A lysine at the start of an exposed β-strand was the most distinctive residue of the site on the target, the large ribosomal subunit protein eL30 from leotiomyceta. Around it lay hydrophobic side chains and further basic residues. The binder was an 80-residue minibinder that initially paired its first strand with this target strand, with helices and loops making contacts on either side.

Target sequence: MAPKKSKSDAQSIGAKLALVIKSGKVVLGYRSTLKALRSGKAKLILISANTPPLRKSELEYYSMMSKTAVHHYTGTNIELGTACGKLFRCSTMAILDAGDSDILADQQQ

Starting binder sequence: MSPHERRMFRVALKIARIFADDIPEDEDIEISRNYAKITYYDENGRVIEEEVLPFRSRRDKRRFLRLLRRLLRELARARQ

In silico complex, binder last:
Amino acid sequence: MAPKKSKSDAQSIGAKLALVIKSGKVVLGYRSTLKALRSGKAKLILISANTPPLRKSELEYYSMMSKTAVHHYTGTNIELGTACGKLFRCSTMAILDAGDSDILADQQQ
Amino acid sequence: MSPHERRMFRVALKIARIFADDIPEDEDIEISRNYAKITYYDENGRVIEEEVLPFRSRRDKRRFLRLLRRLLRELARARQ
Repeated sequence: MAPKKSKSDAQSIGAKLALVIKSGKVVLGYRSTLKALRSGKAKLILISANTPPLRKSELEYYSMMSKTAVHHYTGTNIELGTACGKLFRCSTMAILDAGDSDILADQQQ
Repeated sequence: MSPHERRMFRVALKIARIFADDIPEDEDIEISRNYAKITYYDENGRVIEEEVLPFRSRRDKRRFLRLLRRLLRELARARQ
């Protein structure tokens, strides 16, 4: 039986994020993400595993208050984002407009 | 080089430097269909400065993103 390595990277969150950056609207950084949550403009936030605990707790609190979906990325912030040809070092990101990406459809919960 | 192209290079370089370091808490970046924006904060969380690069078209944004990718690669190589 041949190995099943043909799963599309287009289904990965990194590929979907690259499309959001290209065709939609994102903010990168803790303060802008928090501001987007407070204003109700954030459609989804992403928190990497290496986000400092205090910041993670605050982001989760405001996400709960604004009923914004949270995606906890299990890798480091280095593994996020392909739009720049290198993984982002940013630990926090908010999607304000998904553009052509179907990333929000996967985050129904 | 046109003034717009010079501004594009300057903004892309600033963003690339922010990404190439550990994420400083004093800068945030916004990328939308129509612009890229850098916001600089003081130690109290107040906005000191905002720098905005408008995108004239989707092609203009694609040129910006391609430039940013190239600059990130250059900076990563310099840090080896």

All structures and effects on binding described here were computed rather than measured, and may be mistaken. Each mutant was made from the best design so far, and edits always refer to the binder.

## Y41S

The Y41S mutant was predicted to lose affinity. Y41, on the binder's second strand, had rested against target R31, and with serine no reliable binding mode emerged. The broad aromatic ring probably supported the arginine in a way that a small side chain could not.

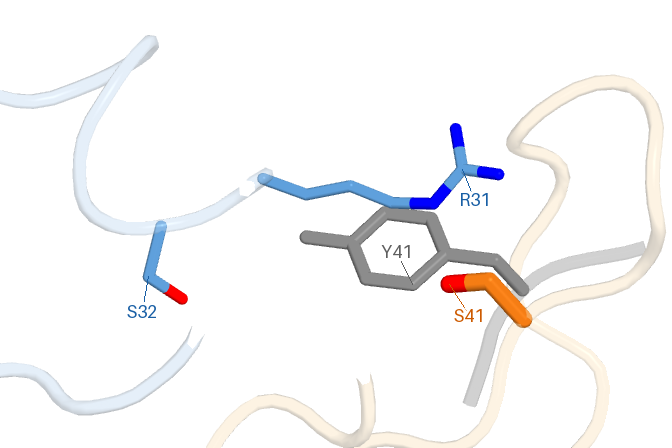
Y41S is shown beside target R31 and S32, with the old side chain in gray, the new one in orange and target residues in blue. These views use one predicted model apiece and draw its polar contacts as dashes; a bond that most other predictions lack is treated as absent in the text.

## G45A and L72V

With G45A and L72V together, the modelled interaction suffered greatly. The binder's loop residue G45 had only grazed target R31, while L72 in its second helix had lain against target C84. The mutant could not be placed with confidence. Alanine may have strained the loop, or the shorter valine may have loosened the packing, but neither edit was tested alone.

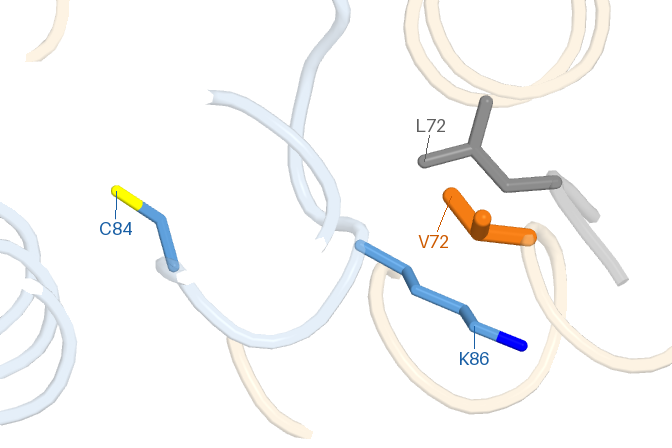
L72V is shown with target C84 and K86.

## D28T and K61T

The mutant carrying D28T and K61T showed a large loss in predicted affinity. D28, on the binder's first strand, had contacted target G29, R31 and S32, hydrogen bonding to the serine. K61, in the second helix, had donated hydrogen bonds to the backbone of target I21 and K22. The new complex was uncertain, and either edit could have been responsible.

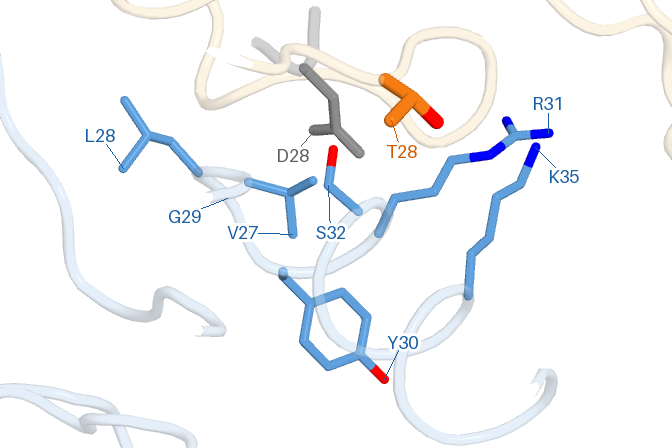
D28T is shown with target V27 through S32, and K35.

## L65R

Once L65R was made, the computed interaction was severely undermined. L65 in the second helix had made hydrophobic contact with target I21, and the mutant found no convincing fit. Arginine probably suited this spot poorly because it brought a charge against a nonpolar side chain, close to the similarly charged target K22.

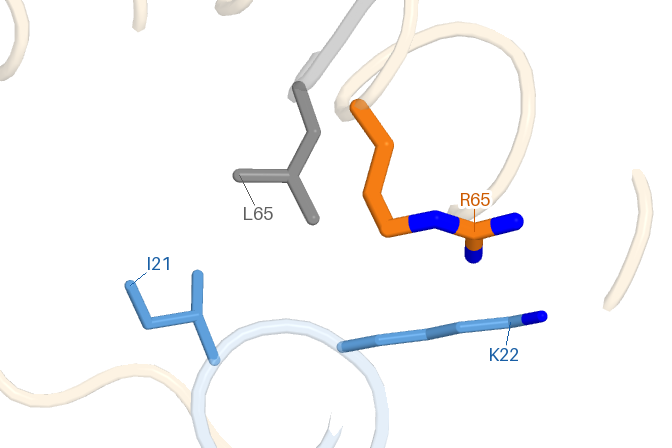
L65R is shown with target I21 and K22.

## I23R and I29F

The binder with I23R and I29F was predicted to lose affinity. Its loop residue I23 had touched target R89 and C90, while I29 on the first strand had met target L28 through both backbone pairing and side-chain packing. No dependable complex was obtained. Charge repulsion at the loop and crowding at the strand were both plausible causes.

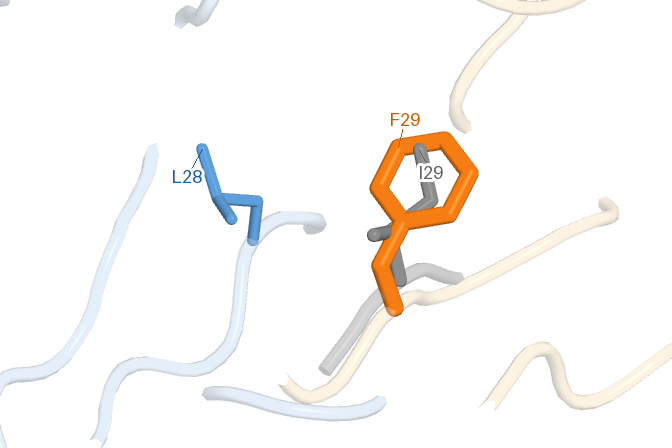
I29F is shown with target L28.

## I23L

The predicted interaction between the target and the I23L mutant suffered badly. Isoleucine had sat against target R89 and C90, whereas leucine left the binder's placement unresolved. Since both are hydrophobic and equal in size, branching may have mattered in this version of the binder, although the contacts did not explain so large an effect.

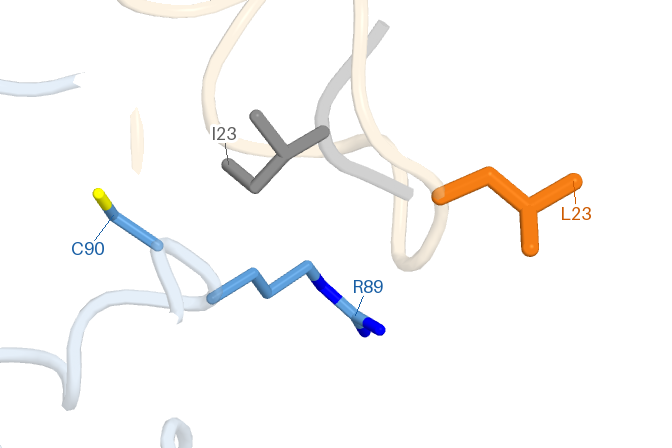
I23L, laid onto the earlier design's pose, is shown with target R89 and C90.

## D28H

Evaluated against the target, D28H gave a loss in computed affinity. The aspartate had fitted closely against target G29, R31 and S32, with hydrogen bonds to S32. Histidine yielded no trustworthy arrangement, perhaps because its ring was too bulky for such a close approach.

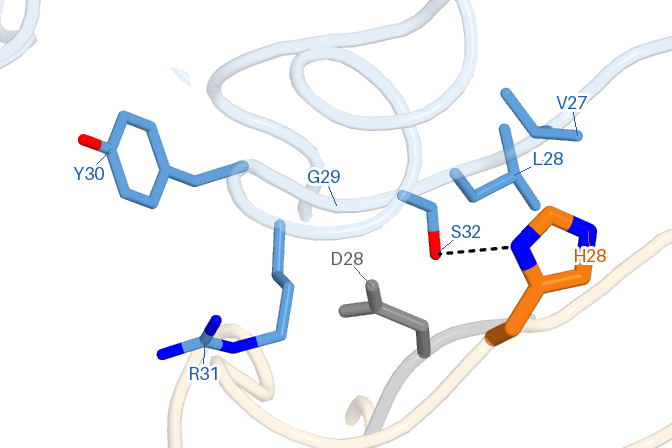
D28H is shown with target V27 through S32.

## Y41Q

With Y41Q in place, the modelled interaction was weakened, and the starting sequence remained the best design so far. The tyrosine's contact with target R31 gave way to an ill-defined complex. Glutamine is longer than serine yet was no substitute either, suggesting that the position needed the ring more than a polar group.

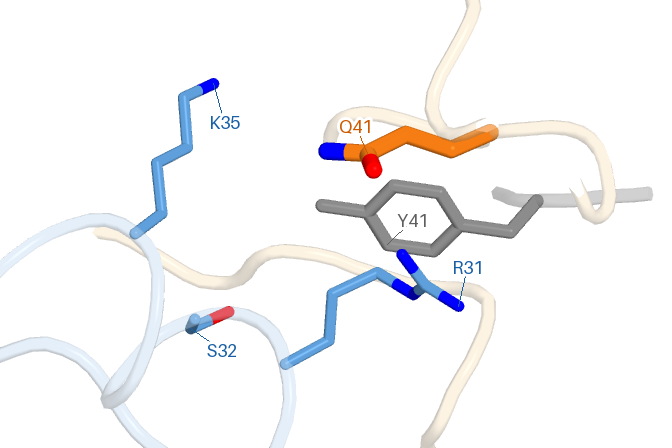
Y41Q is shown with target R31, S32 and K35.

## D26N

The D26N mutant gained predicted affinity and was carried forward. Neither aspartate nor asparagine at this loop position made a persistent target contact. Elsewhere, binder A20 lost a backbone hydrogen bond to target R89, and binder R79 no longer lay close to that like-charged arginine. The contacts offered no clear explanation for the gain.

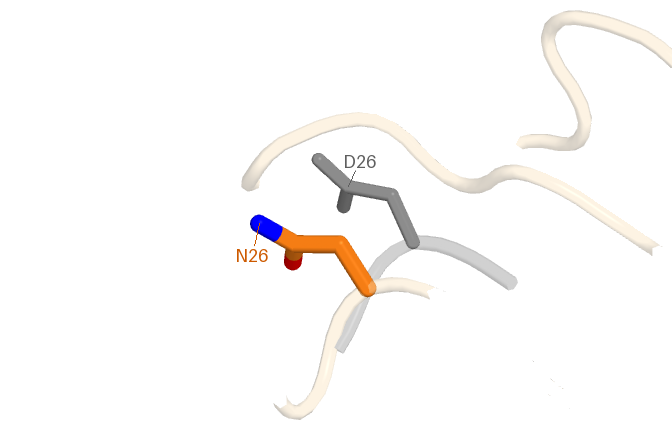
D26N is shown with no target residue near enough to be drawn.

## E30Q

The interaction between the target and the E30Q mutant was predicted to suffer. E30, on the first strand, had lain across target K25 and V27 and formed a salt bridge with the lysine. Glutamine kept the packing but lost the bridge, which pointed to the value of the negative charge. Binder Y41 also gained a hydrogen bond to target S32, and binder R79 again approached target R89.

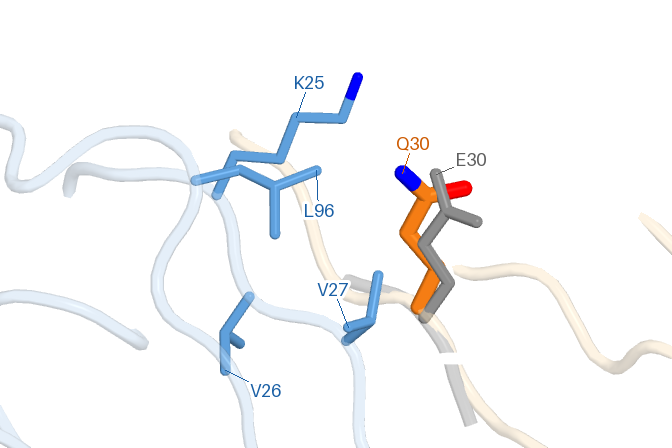
E30Q is shown with target K25, V26, V27 and L96.

## D22H

D22H showed essentially no change in predicted affinity and was not retained. The loop aspartate had formed a salt bridge with target R89, which histidine only brushed. This ion pair apparently contributed little, as is common where water competes for the charges.

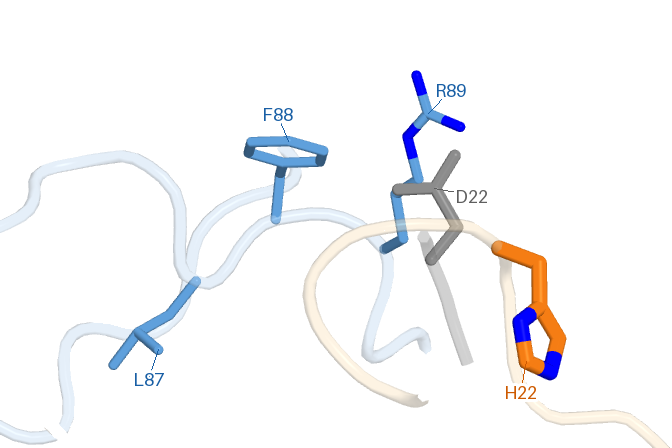
D22H is shown with target L87, F88 and R89.

## E30K

Once E30K was introduced, the computed interaction was greatly weakened. The glutamate that had paired with target K25 became a positive residue, and no credible binding mode remained. Repulsion between the lysines would explain why reversing the charge cost more than neutralizing it.

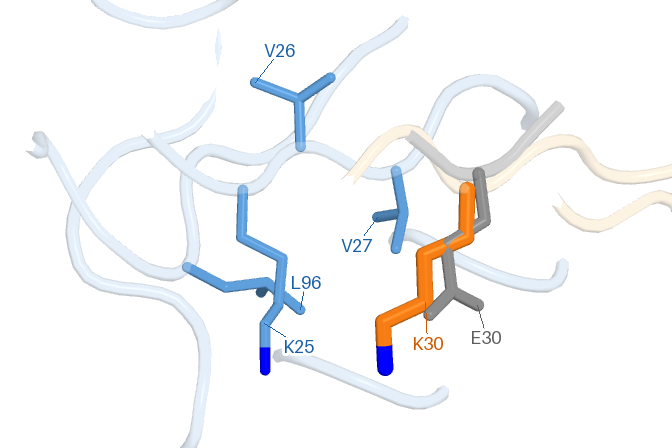
E30K is shown with target K25, V26, V27 and L96.

## D28G

The D28G mutant was predicted to gain a great deal of affinity and became the best design so far. Glycine gave up the aspartate's packing and its hydrogen bonds to target S32, making only faint contact with target L28 and S32. New hydrogen bonds appeared elsewhere, from binder N26, Y35 and Y41 to target R31, K25 and S32, respectively. Removing the side chain may have let the surrounding surface settle more favorably against the target.

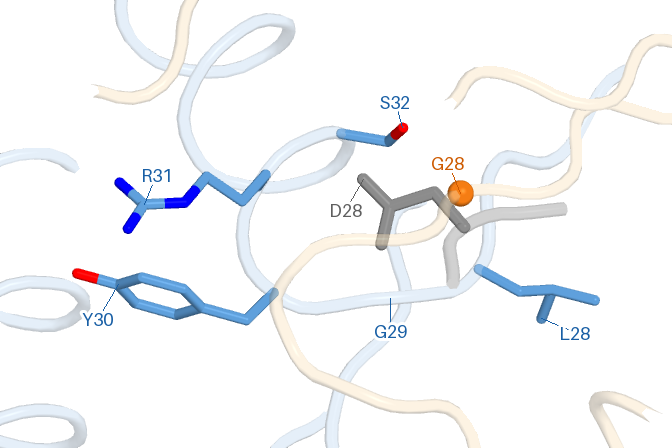
D28G is shown with target L28 through S32.

## E30R and L65F

With E30R and L65F combined, the modelled interaction suffered heavily. Binder R30 still touched target V27, but set a positive charge beside target K25 in place of the salt bridge, and binder Y35 lost its hydrogen bond to that lysine. Binder F65 contacted target I21 and F88, where leucine had contacted I21 and K22. The earlier edits at position 30 made charge reversal the likelier cause, although the effect of L65F was not isolated.

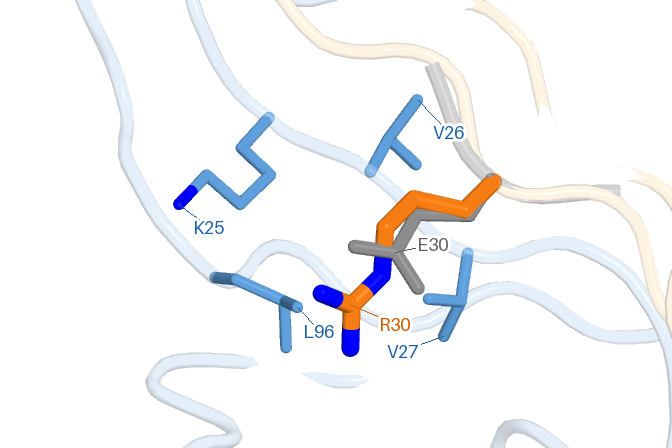
E30R is shown with target K25, V26, V27 and L96.

## I31D

Assessed against the target, I31D gave a large loss in predicted affinity. I31, on the first strand, had packed against target I21 and paired its backbone with target V26. The mutant had no well-defined placement. Aspartate is costly to bury and a poor strand former, so it may have disturbed both roles.

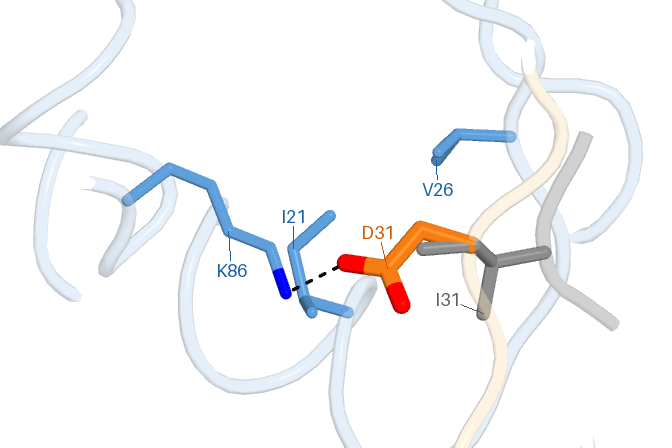
I31D is shown with target I21, V26 and K86.

## R33K

After R33K, the computed interaction stayed at about the level of the best design so far, and the edit was not kept. The loop arginine had hydrogen bonded to the backbone of target S23 and formed a salt bridge with target D97. Lysine retained only the packing against S23, suggesting that those polar contacts were dispensable.

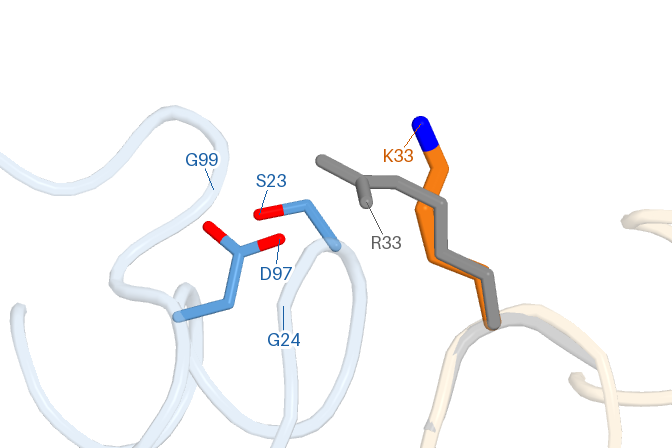
R33K is shown with target S23, G24, D97 and G99.

## F19L and I23L

The mutant with F19L and I23L gained predicted affinity, and both edits were carried forward. In the first helix, L19 kept the phenylalanine's contacts with target L28 and F88 and added a backbone hydrogen bond to target R89. In the loop, I23 had by then come to rest on target L28, whereas L23 met target G29. I23L alone had been strongly unfavorable in the starting design, so its effect probably depended on F19L or on the edits already retained. The gain could not be assigned to either leucine alone.

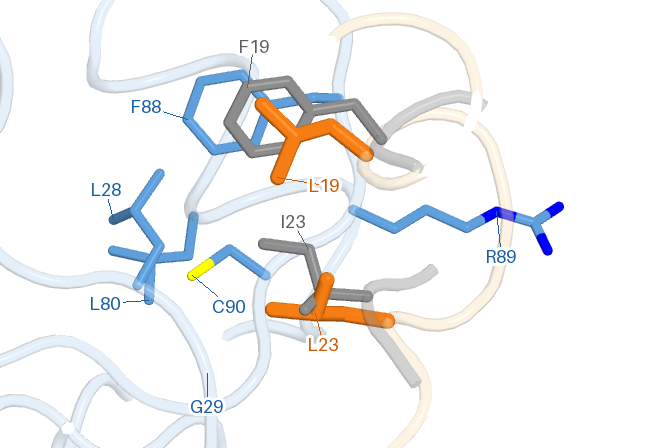
F19L and I23L are shown with target L28, G29, L80, F88, R89 and C90.

## E25I

The predicted interaction between the target and the E25I mutant deteriorated sharply. The loop glutamate had leaned on target Y30 and formed salt bridges with target R31 and R55. With isoleucine the complex could not be modelled reliably, probably because a nonpolar side chain left these arginines without their acidic partner.

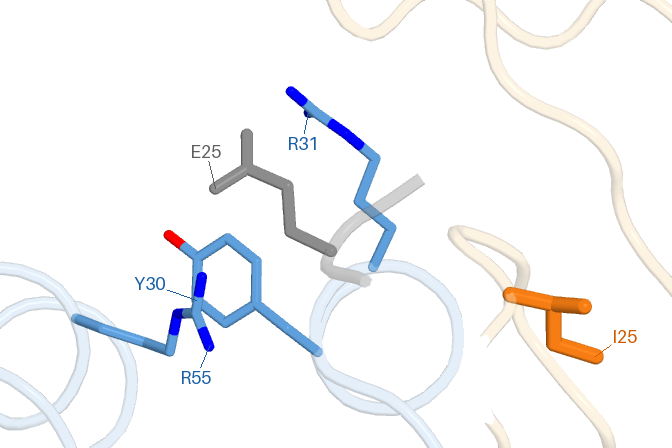
E25I, laid onto the earlier design's pose, is shown with target Y30, R31 and R55.

## The final design

The best design overall carried F19L, I23L, D26N and D28G. It ranked far above the start in predicted binding, and its interface was modelled with confidence.

Final binder sequence: MSPHERRMFRVALKIARILADDLPENEGIEISRNYAKITYYDENGRVIEEEVLPFRSRRDKRRFLRLLRRLLRELARARQ

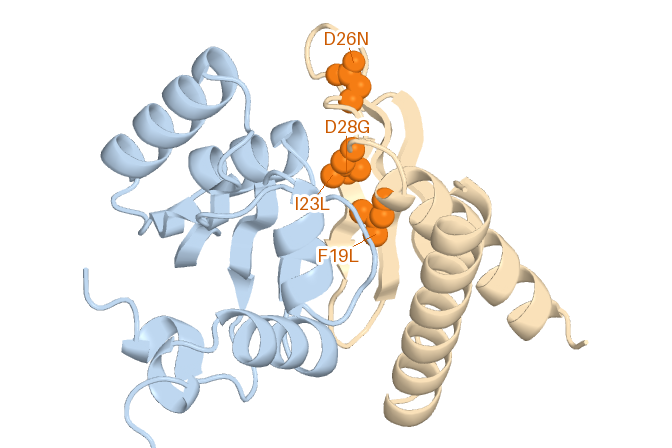
The whole final complex is shown with the target in pale blue, the binder in pale orange and the side chains that differ from the start as orange spheres.

The predictions favored a binder whose first strand paired with target L28 and V26 through the hydrophobic residues I29 and I31. They favored acidic side chains at binder position 30, facing target K25, and position 25, facing target R31 and R55, whereas the salt bridges of binder D22 and R33 appeared to matter little. Glycine was preferred at binder position 28, asparagine at 26 and the tyrosine ring at 41. Leucines at 19 and 23, taken together, and at 65 and 72 completed the packing around target I21, L28, G29 and F88. The changes to avoid, by these predictions, were a neutral or positive residue at 30, a nonpolar one at 25, a charge at 31 or 65, bulk at 28 and loss of the ring at 41.